The target is an iron-only hydrogenase system regulator. Its site for the binder, an antibody Fv, consists of a helical face and the strands beside it.

Target sequence: MKKVAVISAILEEPKECQFKFNEVVSGFKGIIKGRMGIPCEEEGVSIVCIAVVGEMDTINSLTGKLGNIPHVSVKTSISKKEV

Starting Fv: VH: QVQLVQSGAEVKKPGASVKVSCKAFGYTFTKYLIHWVRQAPGQGLEWVGWIHLKSGTTNYAQKFQGRVTMTRDTSISTAYMELSRLRSDDTAVYYCARDGDWYINLAIWGQGTMVTVSS VL: DIQMTQSPSSVSASVGDRVTIACRASESIFNNLNWYQQRPGKAPQLLIYAASYLHSGVPSRFSGSGSGTDFTLTINSLQPEDFATYYCQQIYSLHSTFGGGTKLEIK

The helical face presents K15, E16, Q18, F19 and N22, while the strands supply R35, G37, P39 and G44, with E41 close by. Target residues carry no prefix, and binder residues are marked H: for the heavy chain or L: for the light chain, numbered sequentially along each. All structures and outcomes here are computed predictions, with no measured affinities behind them. Each trial is made from, and compared with, the best design so far, called the parent.

## Trial 1: H:H52 and L:F30

With H:H52->I and L:F30->Y, predicted affinity decreases. In the parent, H:H52 only grazes E16, while L:F30 rests against V25 and R35. The variant cannot be placed reliably on the target, so its contacts offer no explanation, and the starting design remains the parent.

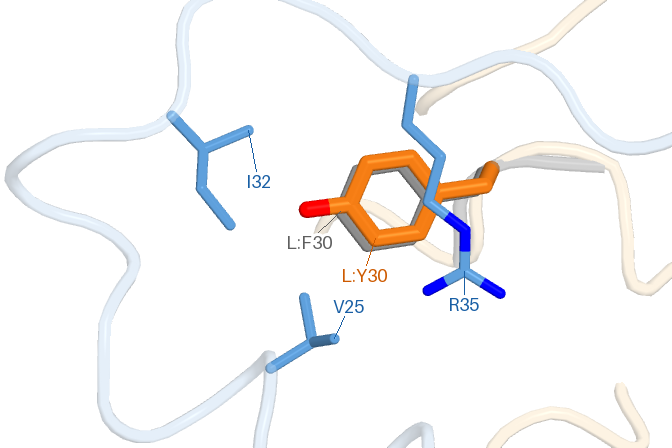
L:F30->Y beside V25, I32 and R35, with the old side chain in gray, the new one in orange and target residues in blue. Here and below, any dashes link polar atoms that lie close in one sampled model; a bond that most other predictions lack is treated as absent in the text.

## Trial 2: H:W50 and H:I104

The pair H:W50->S and H:I104->W is predicted to be harmful. Originally H:W50 lies at the edge of F19, and H:I104 fits against K15 and F19. No dependable binding geometry emerges for the variant. Tryptophan may be too bulky for the isoleucine's place, although removing the large ring of H:W50 could also matter.

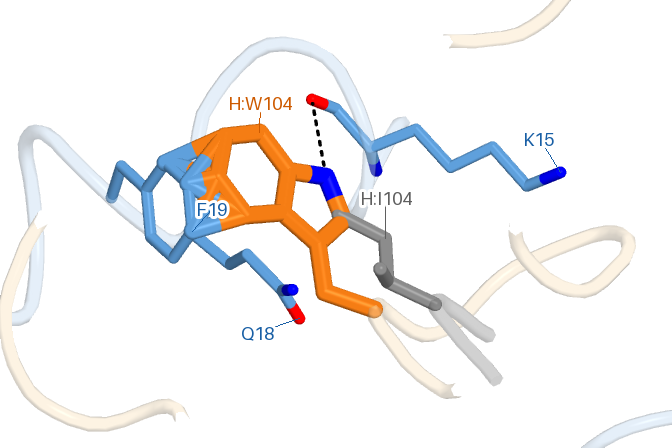
H:I104->W with target residues K15, Q18 and F19.

## Trial 3: H:D99 and H:W102

Combining H:D99->W with H:W102->F gives a design that is inferior by the score. In the parent's CDR-H3, H:D99 forms a salt bridge with K15, and H:W102 lies against E41 and G44 while hydrogen bonding to the E41 backbone. The variant's placement is uncertain, but the substitutions remove both the negative charge and the indole NH at those respective positions, and either loss could be costly.

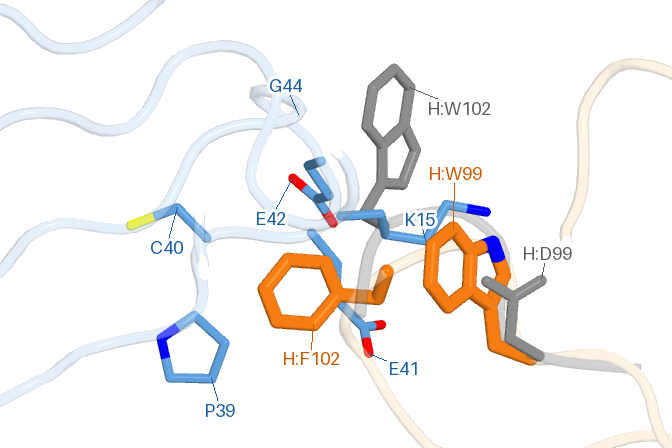
H:W102->F and H:D99->W laid onto the parent's pose, near K15, P39, E41 and G44.

## Trial 4: H:I104 and L:L94

When H:I104->W is paired with L:L94->P, the modelled interaction gets weaker. Both original side chains touch F19, and H:I104 also meets K15. As in trial 2, a variant carrying H:W104 finds no convincing arrangement on the target. The repetition suggests that this spot has little room for a large ring, though the tryptophan is not tested alone.

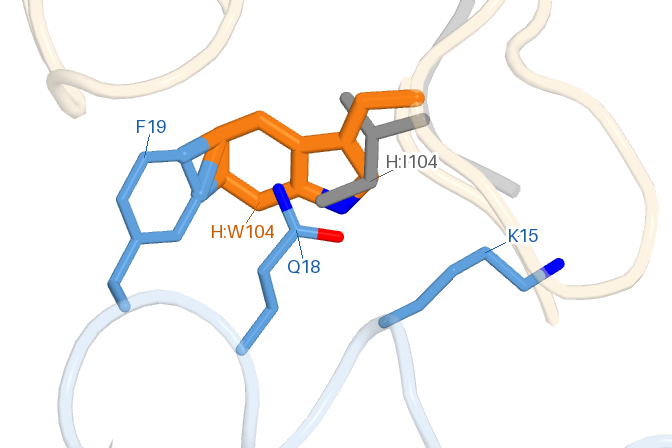
The H:I104->W substitution next to K15, Q18 and F19.

## Trial 5: L:N32 and L:L94

After L:N32->E and L:L94->P, the modelled interface improves, and this variant becomes the parent. L:N32 scarcely reaches Q18, N22 and R35. The longer, charged glutamate hydrogen bonds to Q18 and N22, leans on Q18 and forms a salt bridge with R35. L:P94 keeps the leucine's contact with F19.

Elsewhere H:W102 gains packing with P39 and C40, while L:F30 leaves V25 and L:Y92 loses its hydrogen bonds to S26 and the N22 backbone. The glutamate's polar network is the likeliest source of the gain, although the pair is not separated. That proline is tolerated here also adds to the suspicion of H:W104 in trial 4.

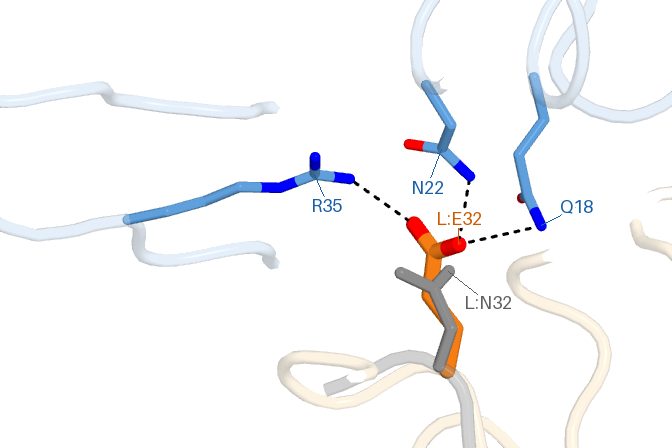
L:N32->E among Q18, N22 and R35.

## Trial 6: H:L33 and L:S96

With H:L33->Y and L:S96->L, predicted affinity increases greatly, and both are carried into the new parent. Neither original residue has a consistent target contact. Now L:L96 packs against F19, H:Y33 brushes K15 and E16, and H:I104 also meets Q18. Replacing a small polar serine with leucine plausibly buries the F19 ring more fully, but the tyrosine may share the credit.

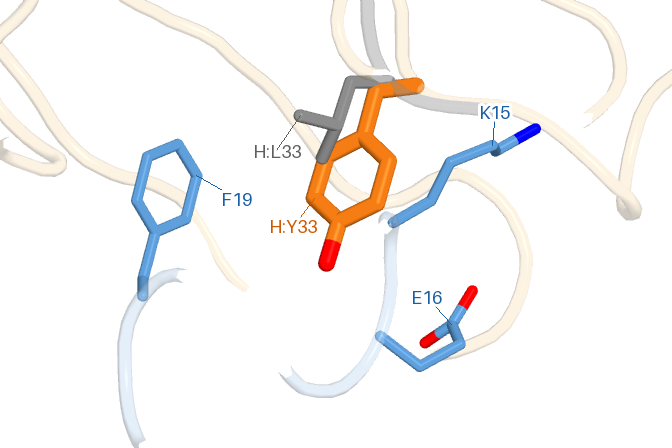
H:L33->Y with K15, E16 and F19.

## Trial 7: H:Y32 and L:Y49

Introducing H:Y32->P and L:Y49->N makes the modelled interface deteriorate sharply. Although it belongs to the framework, L:Y49 covers P39 and hydrogen bonds to E41, and the shorter asparagine does neither. H:Y32 has only a glancing contact with K15, which proline loses, perhaps while also straining CDR-H1. A new contact between H:Y103 and P39 does not compensate.

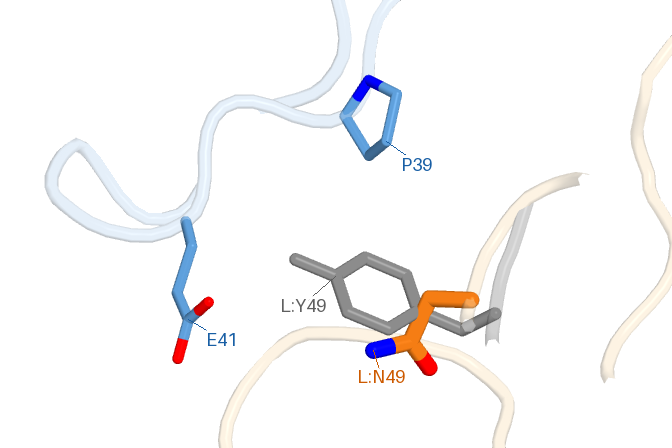
L:Y49->N beside P39 and E41.

## Trial 8: H:Y103 and L:S93

The variant with H:Y103->F and L:S93->D is far inferior by the score. In the parent, H:Y103 sits loosely among P14, K15, Q18 and S46, and L:S93 just reaches F19. These light contacts do not explain so large a drop, and the variant has no trustworthy pose. The missing hydroxyl or a new charge near the F19 ring might be responsible.

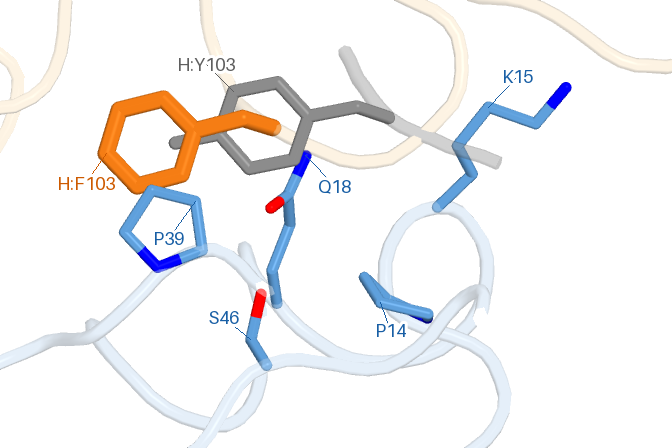
H:Y103->F with P14, K15, Q18, P39 and S46.

## Trial 9: H:W102 and L:Y49

Together, H:W102->E and L:Y49->H are predicted to be harmful. The parent's tryptophan spreads across P14, P39, C40, E41, G44 and V45. Glutamate retains only G44 from that patch and adds a hydrogen bond between its backbone and that of K15. L:H49 still touches P39 but loses the bond to E41. H:D101 gains a backbone hydrogen bond to K15 and H:Y103 settles against P14 and P39, apparently without replacing what the original rings provide.

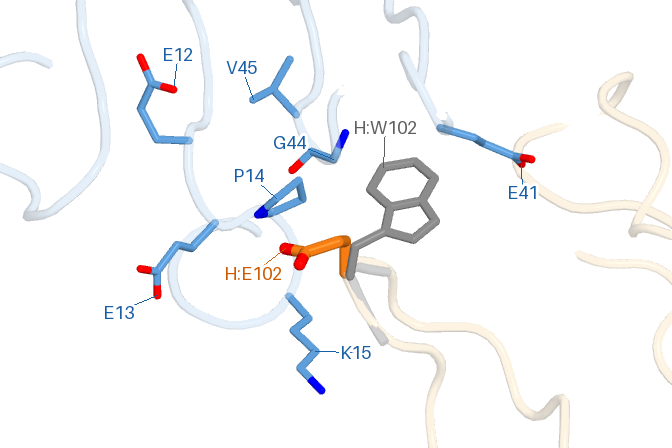
H:W102->E near P14, K15, E41, G44 and V45.

## Trial 10: H:K31 and L:Y92

H:K31->E with L:Y92->H is predicted to be harmless but brings no clear gain, so the parent stays. L:H92 keeps the tyrosine's packing and backbone hydrogen bond with N22, and also bonds to it through its side chain. Against this, H:E31 loses the bond that the lysine's backbone makes to K15, and L:E32 loses its bond to Q18. The gains and losses may simply cancel.

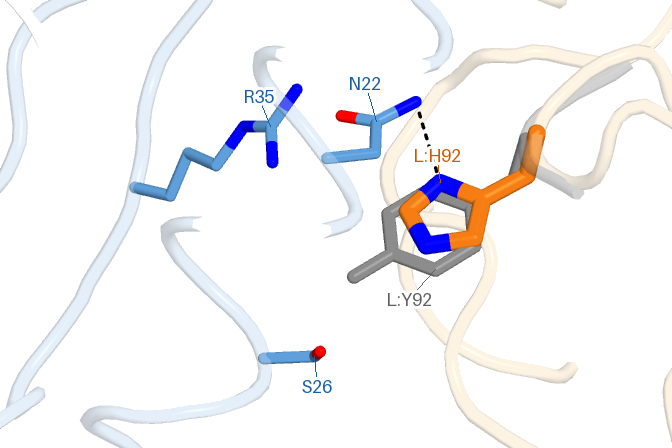
L:Y92->H alongside N22, S26 and R35.

## Trial 11: L:E32 and L:Y49

With L:E32->Y and L:Y49->T, the modelled interaction gets much weaker. L:Y32 lies against Q18, N22 and R35 and hydrogen bonds to R35, but the salt bridge and the bonds to Q18 and N22 are gone. L:T49 reaches neither P39 nor E41. Although L:Y92 regains its bond to S26, H:K31 loses its bond to K15 and H:W102 slips from P14 and C40. Packing seems a poor replacement for the glutamate's charge, though losing L:Y49 could account for much of the drop.

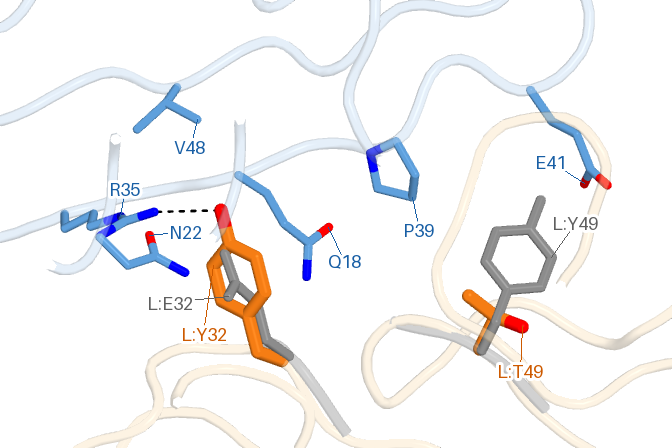
L:E32->Y and L:Y49->T with Q18, N22, R35, P39 and E41.

## Trial 12: H:D99 and L:Y53

Predicted affinity for the H:D99->E and L:Y53->I variant decreases steeply. The direct contacts do not show why: glutamate keeps the packing and salt bridge with K15, and isoleucine still meets P39. Elsewhere H:K31 loses its bond to K15, H:W102 leaves P14 and G44, and H:Y103 gains P39. The longer acid may displace CDR-H3, or isoleucine may cover the proline less well than a flat ring does.

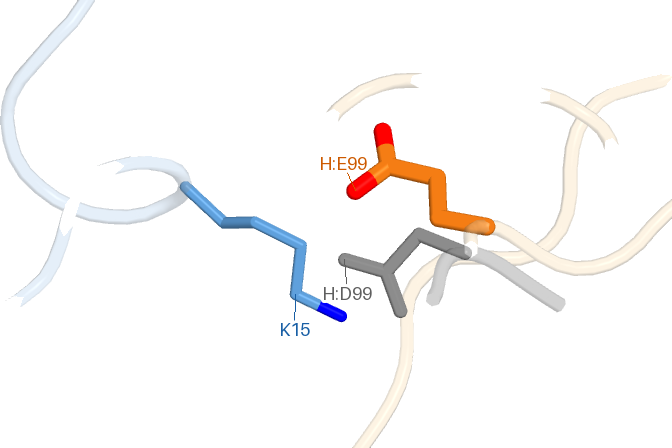
H:D99->E next to K15.

## Trial 13: L:E32 and L:Y92

The substitutions L:E32->T and L:Y92->R are predicted to be very harmful. Threonine is short and neutral, and the glutamate's network with Q18, N22 and R35 shrinks to a faint touch on Q18. L:R92 keeps the backbone hydrogen bond to N22 but not the tyrosine's packing, and H:I104 loses Q18. Removing an acid while adding a base probably suits the surroundings of the positive R35 poorly.

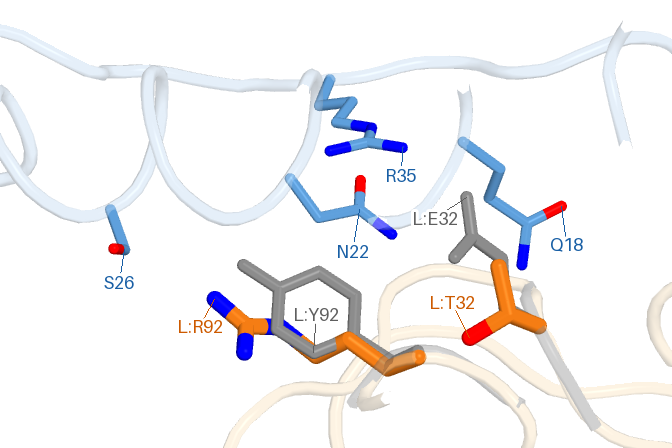
L:Y92->R and L:E32->T near Q18, N22, S26 and R35.

## Trial 14: L:N31 and L:E32

Under L:N31->Y and L:E32->H, the modelled interface deteriorates markedly. L:Y31 exchanges the asparagine's hydrogen bond to the G37 backbone for a bond to R35 and packing along R35, M36 and G37. L:H32 touches Q18 and bonds to R35, but lacks the salt bridge and the bonds to Q18 and N22.

L:Y92 recovers its bonds to S26 and the N22 backbone, while H:W102 loses P14 and V45 and H:I104 loses Q18. Trials 11, 13 and 14 all remove L:E32 and all fall far behind, which suggests that its charge and reach matter more than added contact, even though each includes another substitution.

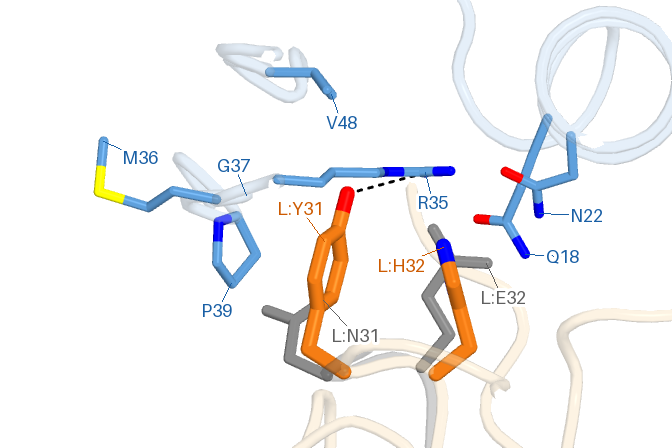
L:E32->H and L:N31->Y with Q18, N22, R35, M36 and G37.

## Trial 15: H:Y33 and L:I91

H:Y33->Q and L:I91->N leave predicted affinity essentially unchanged, and neither is kept. Like the tyrosine, H:Q33 only skims K15. L:N91 preserves the hydrogen bond to Q18, which comes from the binder's backbone and so need not depend on the side chain. H:D99 loses packing with K15, and H:W102 with C40 and V45, at no evident net cost. The tolerance of H:Q33 hints that L:L96 matters more in trial 6.

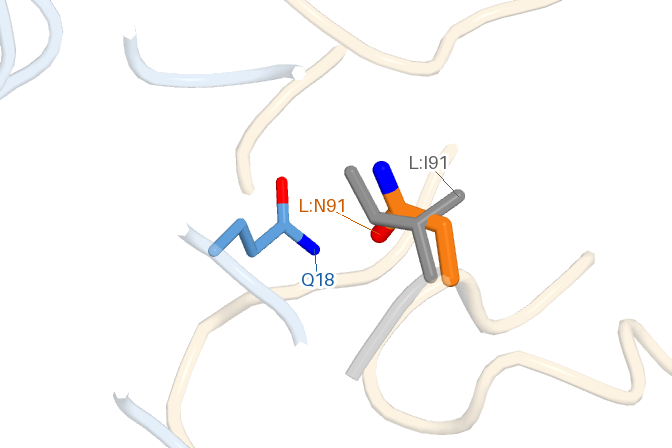
L:I91->N beside Q18.

## Trial 16: H:H52 and L:F30

With H:H52->K and L:F30->T, the modelled interaction gets stronger, and both are kept. Where histidine hardly reaches E16, the long, positive lysine forms a salt bridge, and H:Y33 now hydrogen bonds to E16 as well. The smaller L:T30 maintains the phenylalanine's contact with R35. H:K31 loses its bond to K15 and H:I104 its packing with Q18. Pairing with E16, which the isoleucine of trial 1 cannot do, is a plausible cause of the gain, although threonine may contribute.

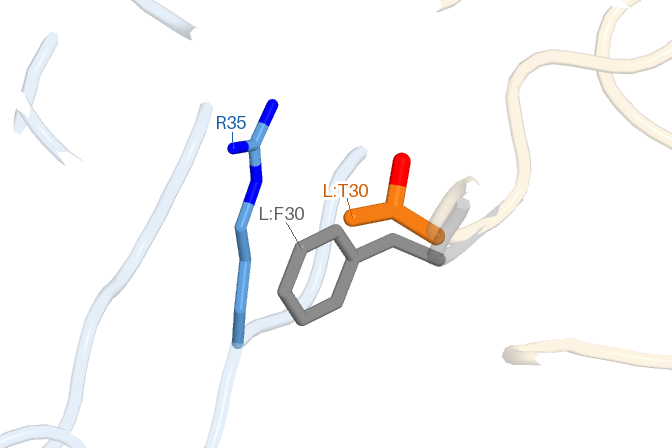
L:F30->T next to R35.

## The resulting design

The best design overall is that of trial 16, which is far superior to the start by the score and has a confidently predicted interface. It carries H:L33->Y, H:H52->K, L:F30->T, L:N32->E, L:L94->P and L:S96->L.

Final Fv: VH: QVQLVQSGAEVKKPGASVKVSCKAFGYTFTKYYIHWVRQAPGQGLEWVGWIKLKSGTTNYAQKFQGRVTMTRDTSISTAYMELSRLRSDDTAVYYCARDGDWYINLAIWGQGTMVTVSS VL: DIQMTQSPSSVSASVGDRVTIACRASESITNELNWYQQRPGKAPQLLIYAASYLHSGVPSRFSGSGSGTDFTLTINSLQPEDFATYYCQQIYSPHLTFGGGTKLEIK

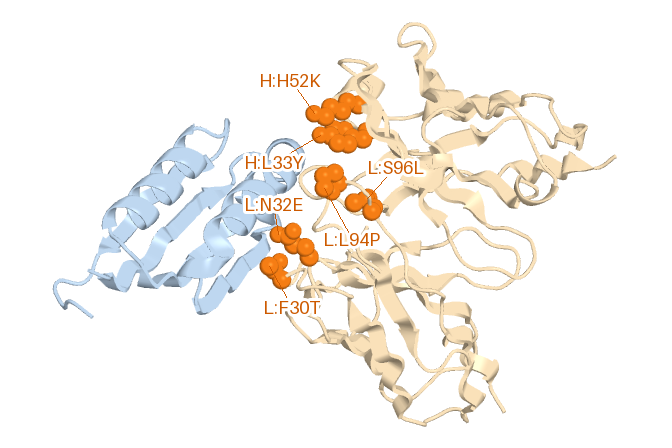
The whole final complex, with the target in pale blue, the binder in pale orange and side chains that differ from the start as orange spheres.

## What this target wants

Because the substitutions come in pairs, preferences at single positions are inferences. The predictions favor complementary charges at the right reach: aspartate at H:99 for K15, lysine at H:52 for E16, and glutamate at L:32 for R35 and the neighboring amides Q18 and N22. Around F19 they favor moderately sized nonpolar side chains, as in H:I104, L:P94 and L:L96. Around P39 they favor aromatic rings, with H:W102 covering the broad patch, L:Y49 also bonding to E41, and L:Y53 alongside. L:N31 adds a hydrogen bond to the strand backbone at G37.

There appears to be more freedom at H:31, H:33, L:91 and L:92, although arginine at L:92 and phenylalanine at the lightly engaged H:103 both occur in much poorer variants. The predictions argue against tryptophan at H:104, replacing L:E32, and shrinking H:W102 or L:Y49. They also caution against lengthening H:D99, even when its salt bridge survives.